User: The target is small ribosomal subunit protein uS10 from Acinetobacter baumannii, and the binder is a nanobody.

Target sequence: MSNQRIRIRLKSFDHRLIDQSAQEIVETAKRTGAQVCGPIPMPTRIERFNVLTSPHVNKDARDQYEIRTYKRLIDIVQPTDKTVDALMKLDLAAGVDVQIALG

Starting nanobody: QLQLQESGPGLVKPSETLSLTCTVSGGSISVLGYYWGWIRQPPGKGLEWIGHIGLINIRHYNPSLENRVTISVDTSKNQFSLKLSSVTAADTAVYYCARLRYYNYEIDHRGQGTLVTVSS

Which site are we looking at?

Expert: It spans the target's helical Ile25, the helix and loop from Val84 to Leu92, and strand residues including Ile6, Ile8, Val98, Ile100 and Leu102. All structures and binding outcomes here are computed predictions, not measurements. Numbering runs sequentially along each chain, without an antibody scheme.

User: Would you expect Val31Thr + Ile56Leu + Ile58Gln in the nanobody to destabilise the complex?

Expert: No, stability likely stays about the same, so the starting design remains the current lead. Position 31 in the CDR1 loop and position 58 in CDR2 become polar, while 56, also in CDR2, changes its branching. Neither design docks convincingly, leaving no contacts to compare.

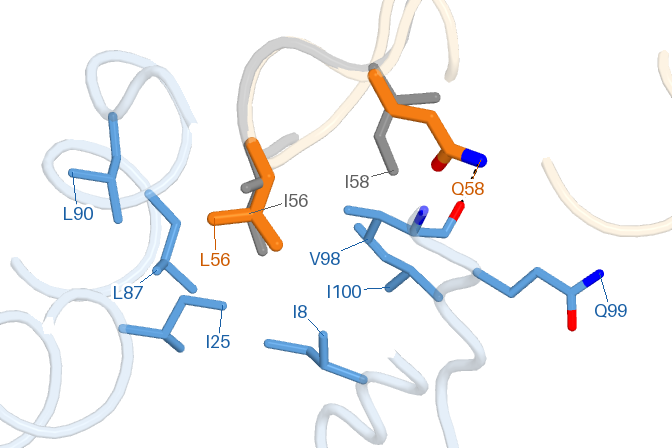
Ile56Leu and Ile58Gln near target Ile8, Leu87 and Val98, with old side chains gray, new ones orange and target residues blue. Throughout, dashed lines are the polar contacts of just the one model drawn; the text goes by what most predictions agree on, which may be fewer bonds.

User: Is the binder worse with just Val31Thr + Ile56Leu?

Expert: No, it is predicted to bind about as well as the current lead, which stays. Keeping the hydrophobic Ile58 still gives the binder no reliable placement.

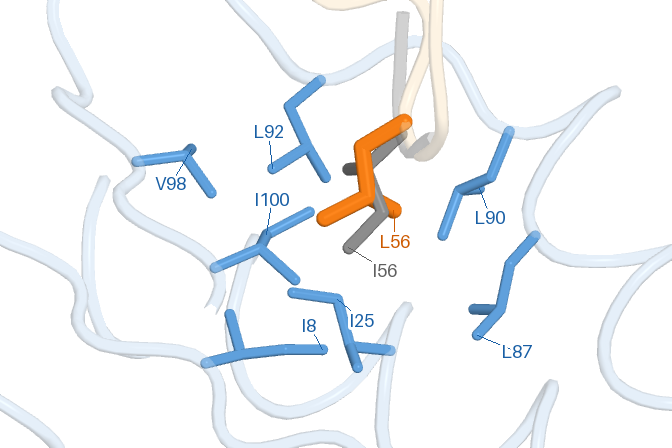
Ile56Leu near target Ile25, Leu87 and Leu90.

User: Val31Trp: good idea or bad idea for binding?

Expert: Bad idea; predicted binding drops. CDR1 gains a bulky aromatic ring, but with placement uncertain before and after, contacts cannot explain the loss.

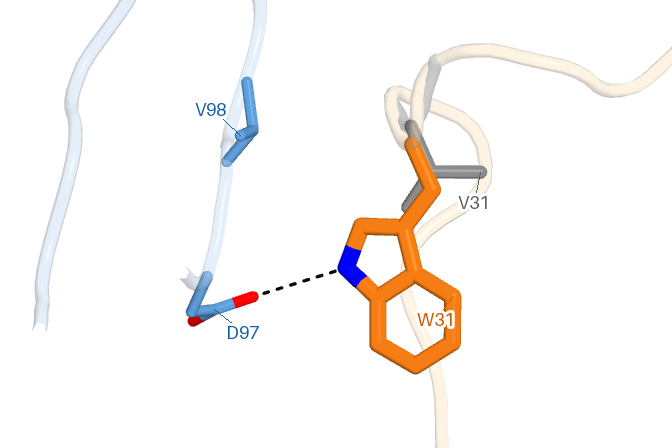
Val31Trp near target Asp97 and Val98, with the old binder overlaid on the new pose.

User: Would Leu32Asn destabilise the complex?

Expert: Yes, the complex is likely destabilised. This CDR1 substitution trades a hydrophobic side chain for a polar amide. Losing nonpolar surface may matter, though neither model is dependable enough to show where.

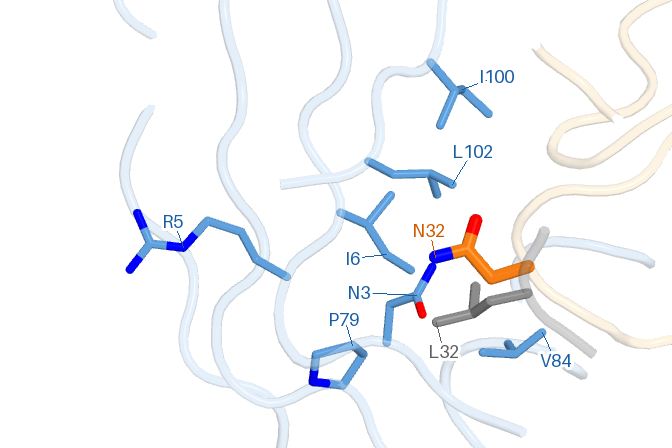
Leu32Asn near target Ile6, Val84 and Leu102.

User: Is the binder worse after Ile56Leu alone?

Expert: No, it is predicted to bind better, and this mutant becomes the current lead. A credible binding mode emerges, with binder Leu56 nestled among target Ile8, Ile25, Leu87, Leu90 and Ile100, and its backbone hydrogen-bonded to that of Leu87. Leucine branches farther from the backbone than isoleucine, which may suit this hydrophobic pocket. The same substitution brings no gain when paired with Val31Thr, so context matters.

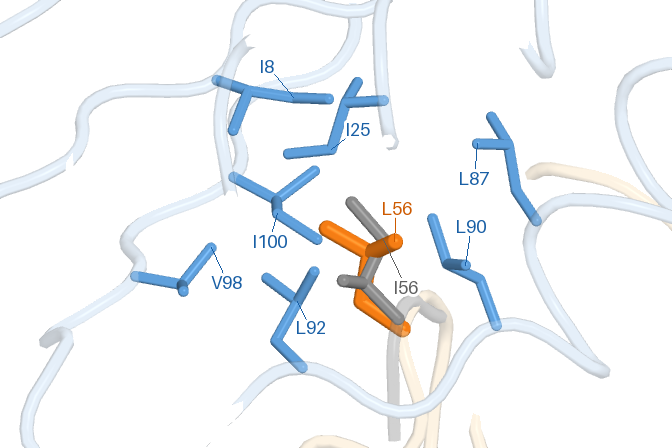
Ile56Leu with target Ile8, Ile25, Leu87, Leu90 and Ile100.

User: Is Tyr102Asp a good or bad idea?

Expert: Neither, really. Predicted binding holds steady, and the current lead keeps its tyrosine. That CDR3 ring rests against target Ile100 and Leu102, whereas aspartate only grazes Leu102. Elsewhere, binder Asn57 gains a hydrogen bond to the backbone of target Met88, and binder Arg59 a salt bridge with target Asp91, perhaps offsetting the lost packing.

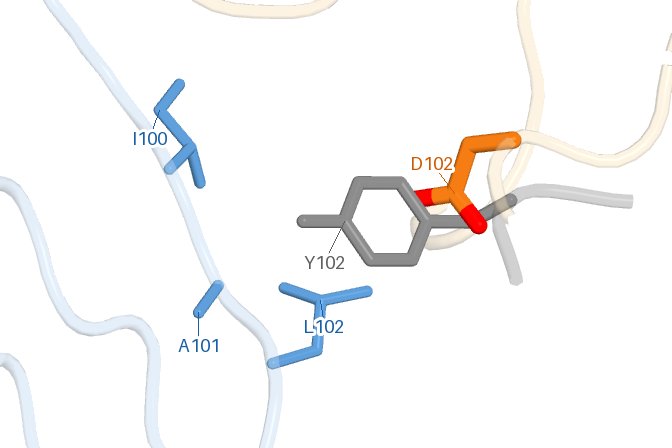
Tyr102Asp beside target Ile100, Ala101 and Leu102.

User: Would you expect Val31Thr + Asn57Gln to destabilise the complex?

Expert: No, it is likely stabilised, and both substitutions are carried forward. Binder residue 31 just brushes target Val84 either way. In CDR2, Asn57 hydrogen-bonds to the target backbone at Leu90, while the longer Gln57 does so at Lys89. That reach may help, but neither substitution can take sole credit.

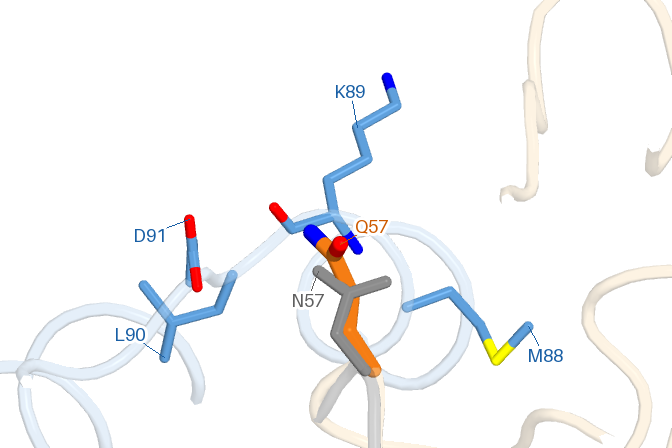
Asn57Gln beside target Lys89 and Leu90.

User: Is the binder worse than the current lead after Leu56Phe + Ile58Tyr + Tyr102Phe?

Expert: Yes, it is predicted to bind far worse. In the current lead, Leu56 fills the pocket, Ile58 lies against target Val98 and Ile100, and Tyr102 against target Ile100 and Leu102. The mutant has no trustworthy placement. Two larger side chains in CDR2 may crowd the interface, though the three effects cannot be separated.

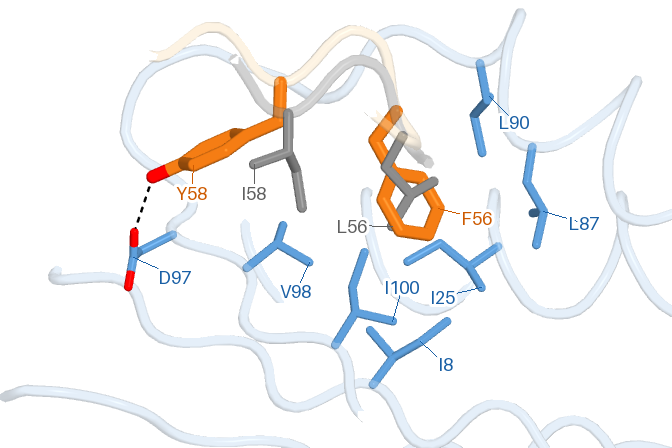
Leu56Phe and Ile58Tyr near target Leu87, Val98 and Ile100.

User: Ser30Met + Leu55Trp + Leu56Gln: good idea or bad?

Expert: Bad idea; predicted binding drops sharply, and the docking becomes uncertain. Binder Ser30 in CDR1 otherwise hydrogen-bonds to target Asp85, and Leu55 in CDR2 sits against target Ile6, Leu87, Met88 and Ile100. Losing the hydroxyl, enlarging residue 55 and offering the hydrophobic pocket an amide could each contribute.

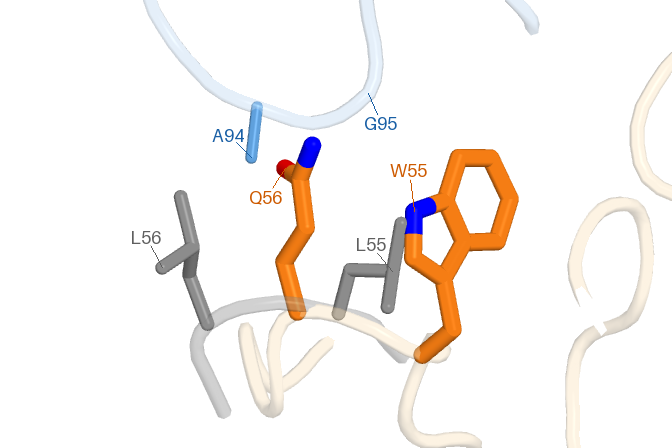
Leu56Gln and Leu55Trp near target Ala94 and Gly95, with the old binder overlaid on the new pose.

User: Would Tyr102Glu + Tyr103Glu + Glu106Ala destabilise the complex?

Expert: Yes, it is likely destabilised slightly. In CDR3, Glu102 keeps the tyrosine's contact with target Leu102 but not Ile100, Glu103 loses a hydrogen bond to the target's Leu102 backbone, and residue 106 has no lasting contact either way. Target Met88 gains packing from binder Ser30 but loses it from Val73, and binder Thr75 loses its hydrogen bond to target Asp85. The losses plausibly outweigh the gain.

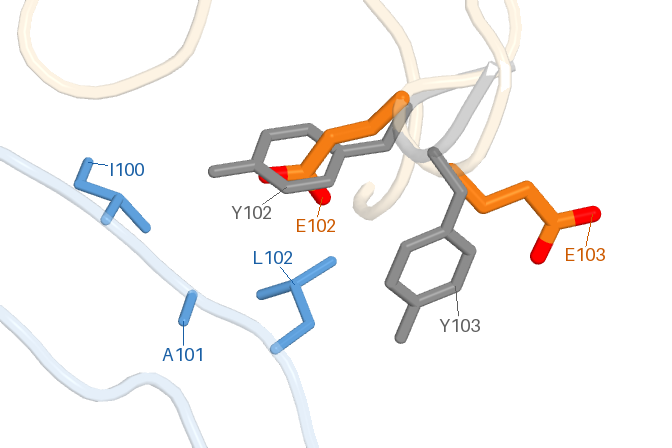
Tyr102Glu and Tyr103Glu beside target Ile100, Ala101 and Leu102.

User: Is the binder worse after Gln57Arg?

Expert: Yes, it is expected to bind worse. Glutamine hydrogen-bonds to the backbone of target Lys89, whereas the arginine mutant cannot be placed reliably. A longer, positively charged side chain may sit poorly beside that lysine.

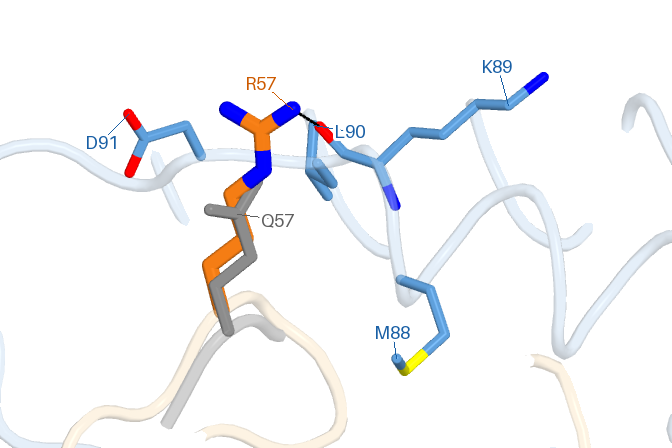
Gln57Arg near target Lys89 and Asp91.

User: Ile29Val + Ile58Leu + Tyr105Gly: good or bad for binding?

Expert: Good; predicted affinity rises, and all three join the current lead. Binder residue 29 in CDR1 skims target Met88 before and after, Leu58 touches target Val98 and Ile100 more lightly than isoleucine does, and residue 105 in CDR3 has no steady partner in either form. These contacts do not explain the gain.

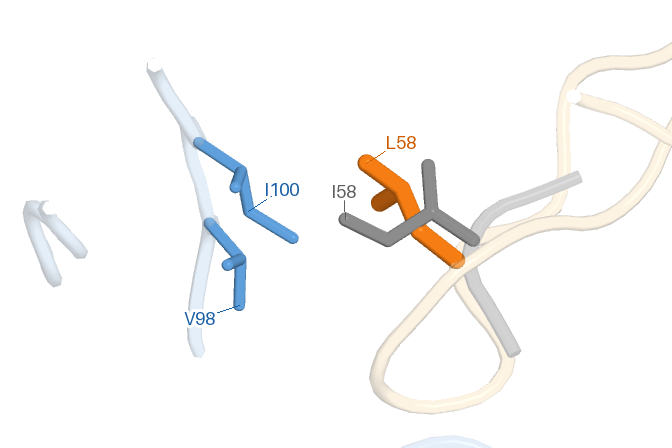
Ile58Leu beside target Val98 and Ile100.

User: Would you expect Arg101Tyr to destabilise the complex?

Expert: No, it is likely stabilised, making this mutant the current lead. Neither side chain at this CDR3 position makes lasting contact with the target. Any benefit from removing the charge or reshaping the loop is conjecture.

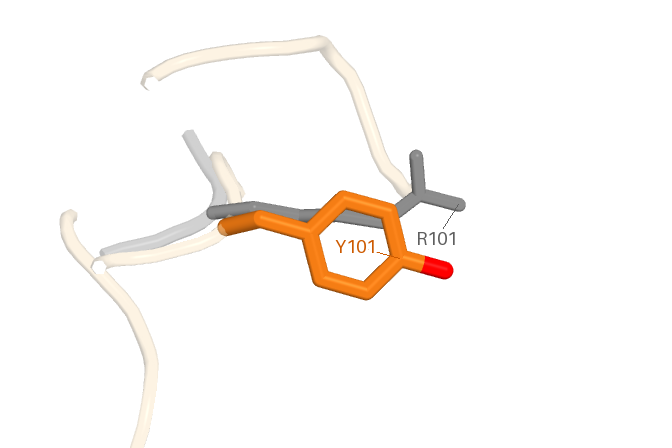
Arg101Tyr, with no target residue near enough to draw.

User: Is the binder worse after Leu56Phe alone?

Expert: Yes, it is predicted to bind worse. Phenylalanine keeps leucine's pocket partners and backbone hydrogen bond, and also reaches target Leu92 and Val98. Binder Gln57 and Thr75 gain packing against target Lys89 and Asp85, respectively, but binder Leu55 loses target Ile6, and binder Tyr102 no longer rests on target Ile100. The ring may displace its neighbours, so touching more residues need not mean fitting better.

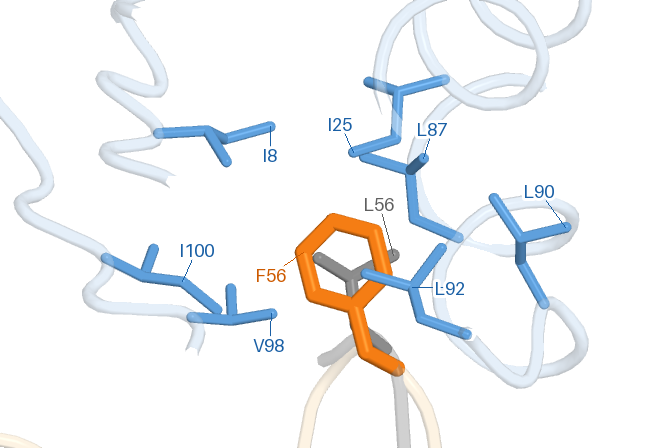
Leu56Phe among target Ile8, Leu87, Leu92 and Val98.

User: Thr31Ile: good idea or bad?

Expert: Probably bad; predicted binding seems to drop, and threonine stays. Both side chains only graze target Val84. However, binder Leu32, Leu55 and Tyr102 lose packing against target Leu102, Leu87 and Ile100, respectively, suggesting an indirect shift in the loops.

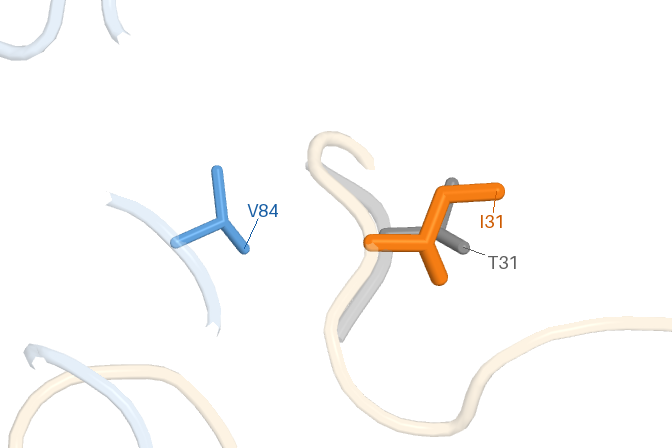
Thr31Ile beside target Val84.

User: Would Ser30Glu destabilise the complex?

Expert: Yes, it is likely destabilised severely. Serine tucks against target Val84 and Asp85 and hydrogen-bonds to the latter, while the mutant has no convincing binding mode. Glutamate is probably too long here, and its negative charge may repel the aspartate.

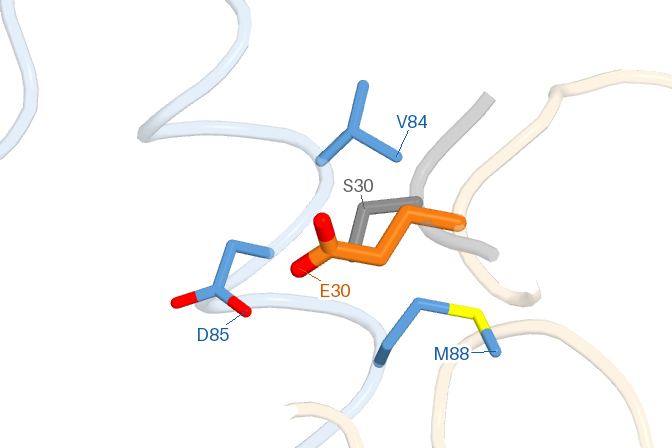
Ser30Glu near target Val84, Asp85 and Met88.

User: Is the binder worse after Gln57Arg + Tyr102Asp?

Expert: Yes, it is predicted to bind far worse. Binder Gln57 and Tyr102 hydrogen-bond to the target backbone at Lys89 and Ile100, respectively, and the tyrosine also leans on Ile100. Replacing both leaves the placement unresolved. In earlier leads, arginine alone hurts and aspartate alone is neutral, so arginine is the likelier cause, perhaps compounded by losing the ring.

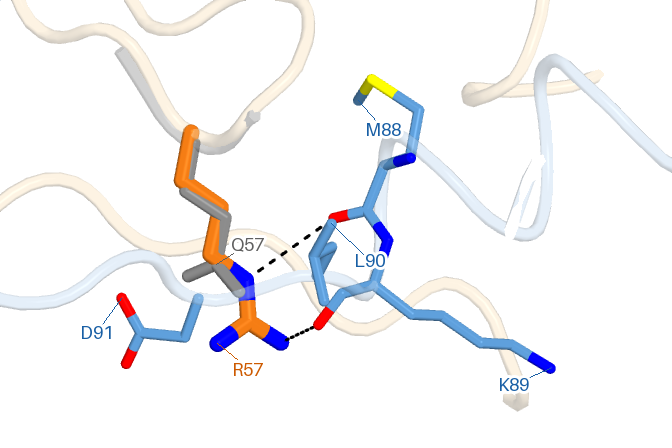
Gln57Arg near target Met88, Lys89, Leu90 and Asp91.

User: Leu56Ser: good or bad for binding?

Expert: Bad; predicted binding falls steeply. Leucine's fit among target Ile8, Ile25, Leu87, Leu90 and Ile100 gives way to an unreliable model. Serine could still offer the backbone hydrogen bond, but is presumably too small and polar to fill the pocket.

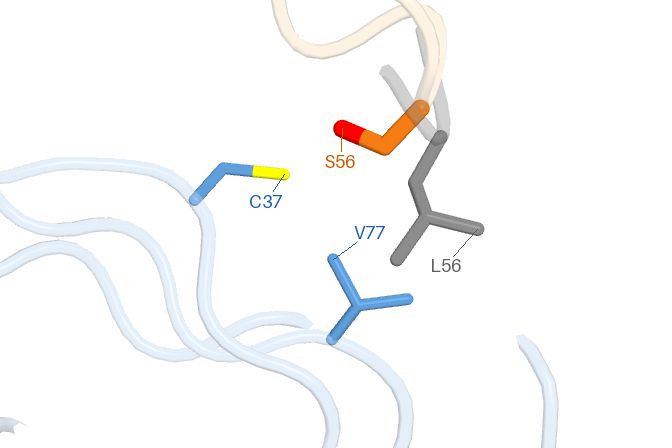
Leu56Ser near target Cys37 and Val77, with the old binder overlaid on the new pose.

User: Which design comes out best overall?

Expert: The one carrying Ile29Val + Val31Thr + Ile56Leu + Asn57Gln + Ile58Leu + Arg101Tyr + Tyr105Gly. It is predicted to bind far better than the start, with moderate confidence in its modelled interface.

Final nanobody: QLQLQESGPGLVKPSETLSLTCTVSGGSVSTLGYYWGWIRQPPGKGLEWIGHIGLLQLRHYNPSLENRVTISVDTSKNQFSLKLSSVTAADTAVYYCARLYYYNGEIDHRGQGTLVTVSS

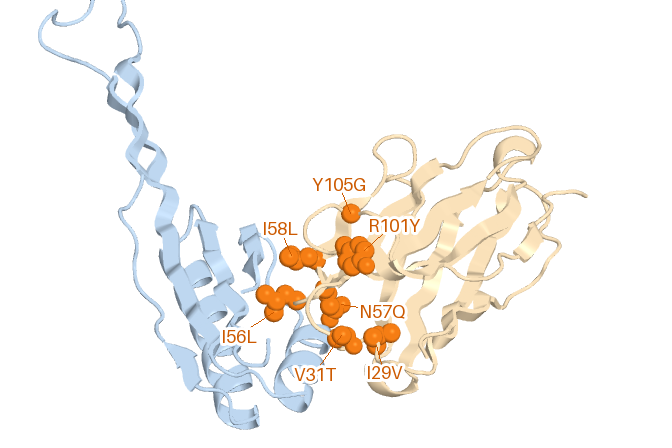
The whole final complex, with the target pale blue, the binder pale orange and side chains that differ from the start as orange spheres.

User: What does this target want from a binder?

Expert: The predictions favor a hydrophobic CDR2 anchor, with Leu56 in the pocket and Leu55 alongside. Shape appears to matter, since isoleucine, phenylalanine and serine all fare worse at 56. Binder Leu32 extends the packing to target Gln4, Ile6, Val84 and Leu102, while framework Val73 and Thr75 meet target Met88 and Lys89.

Around that core, they favor uncharged hydrogen-bonding residues on the binder: a small Ser30 facing target Asp85, and Gln57 reaching the backbone of target Lys89. Binder Tyr102 adds packing and a hydrogen bond at target Ile100, though an earlier lead tolerates aspartate there. They argue against glutamate at binder position 30, arginine at 57, asparagine at 32 and probably larger hydrophobic residues at 31.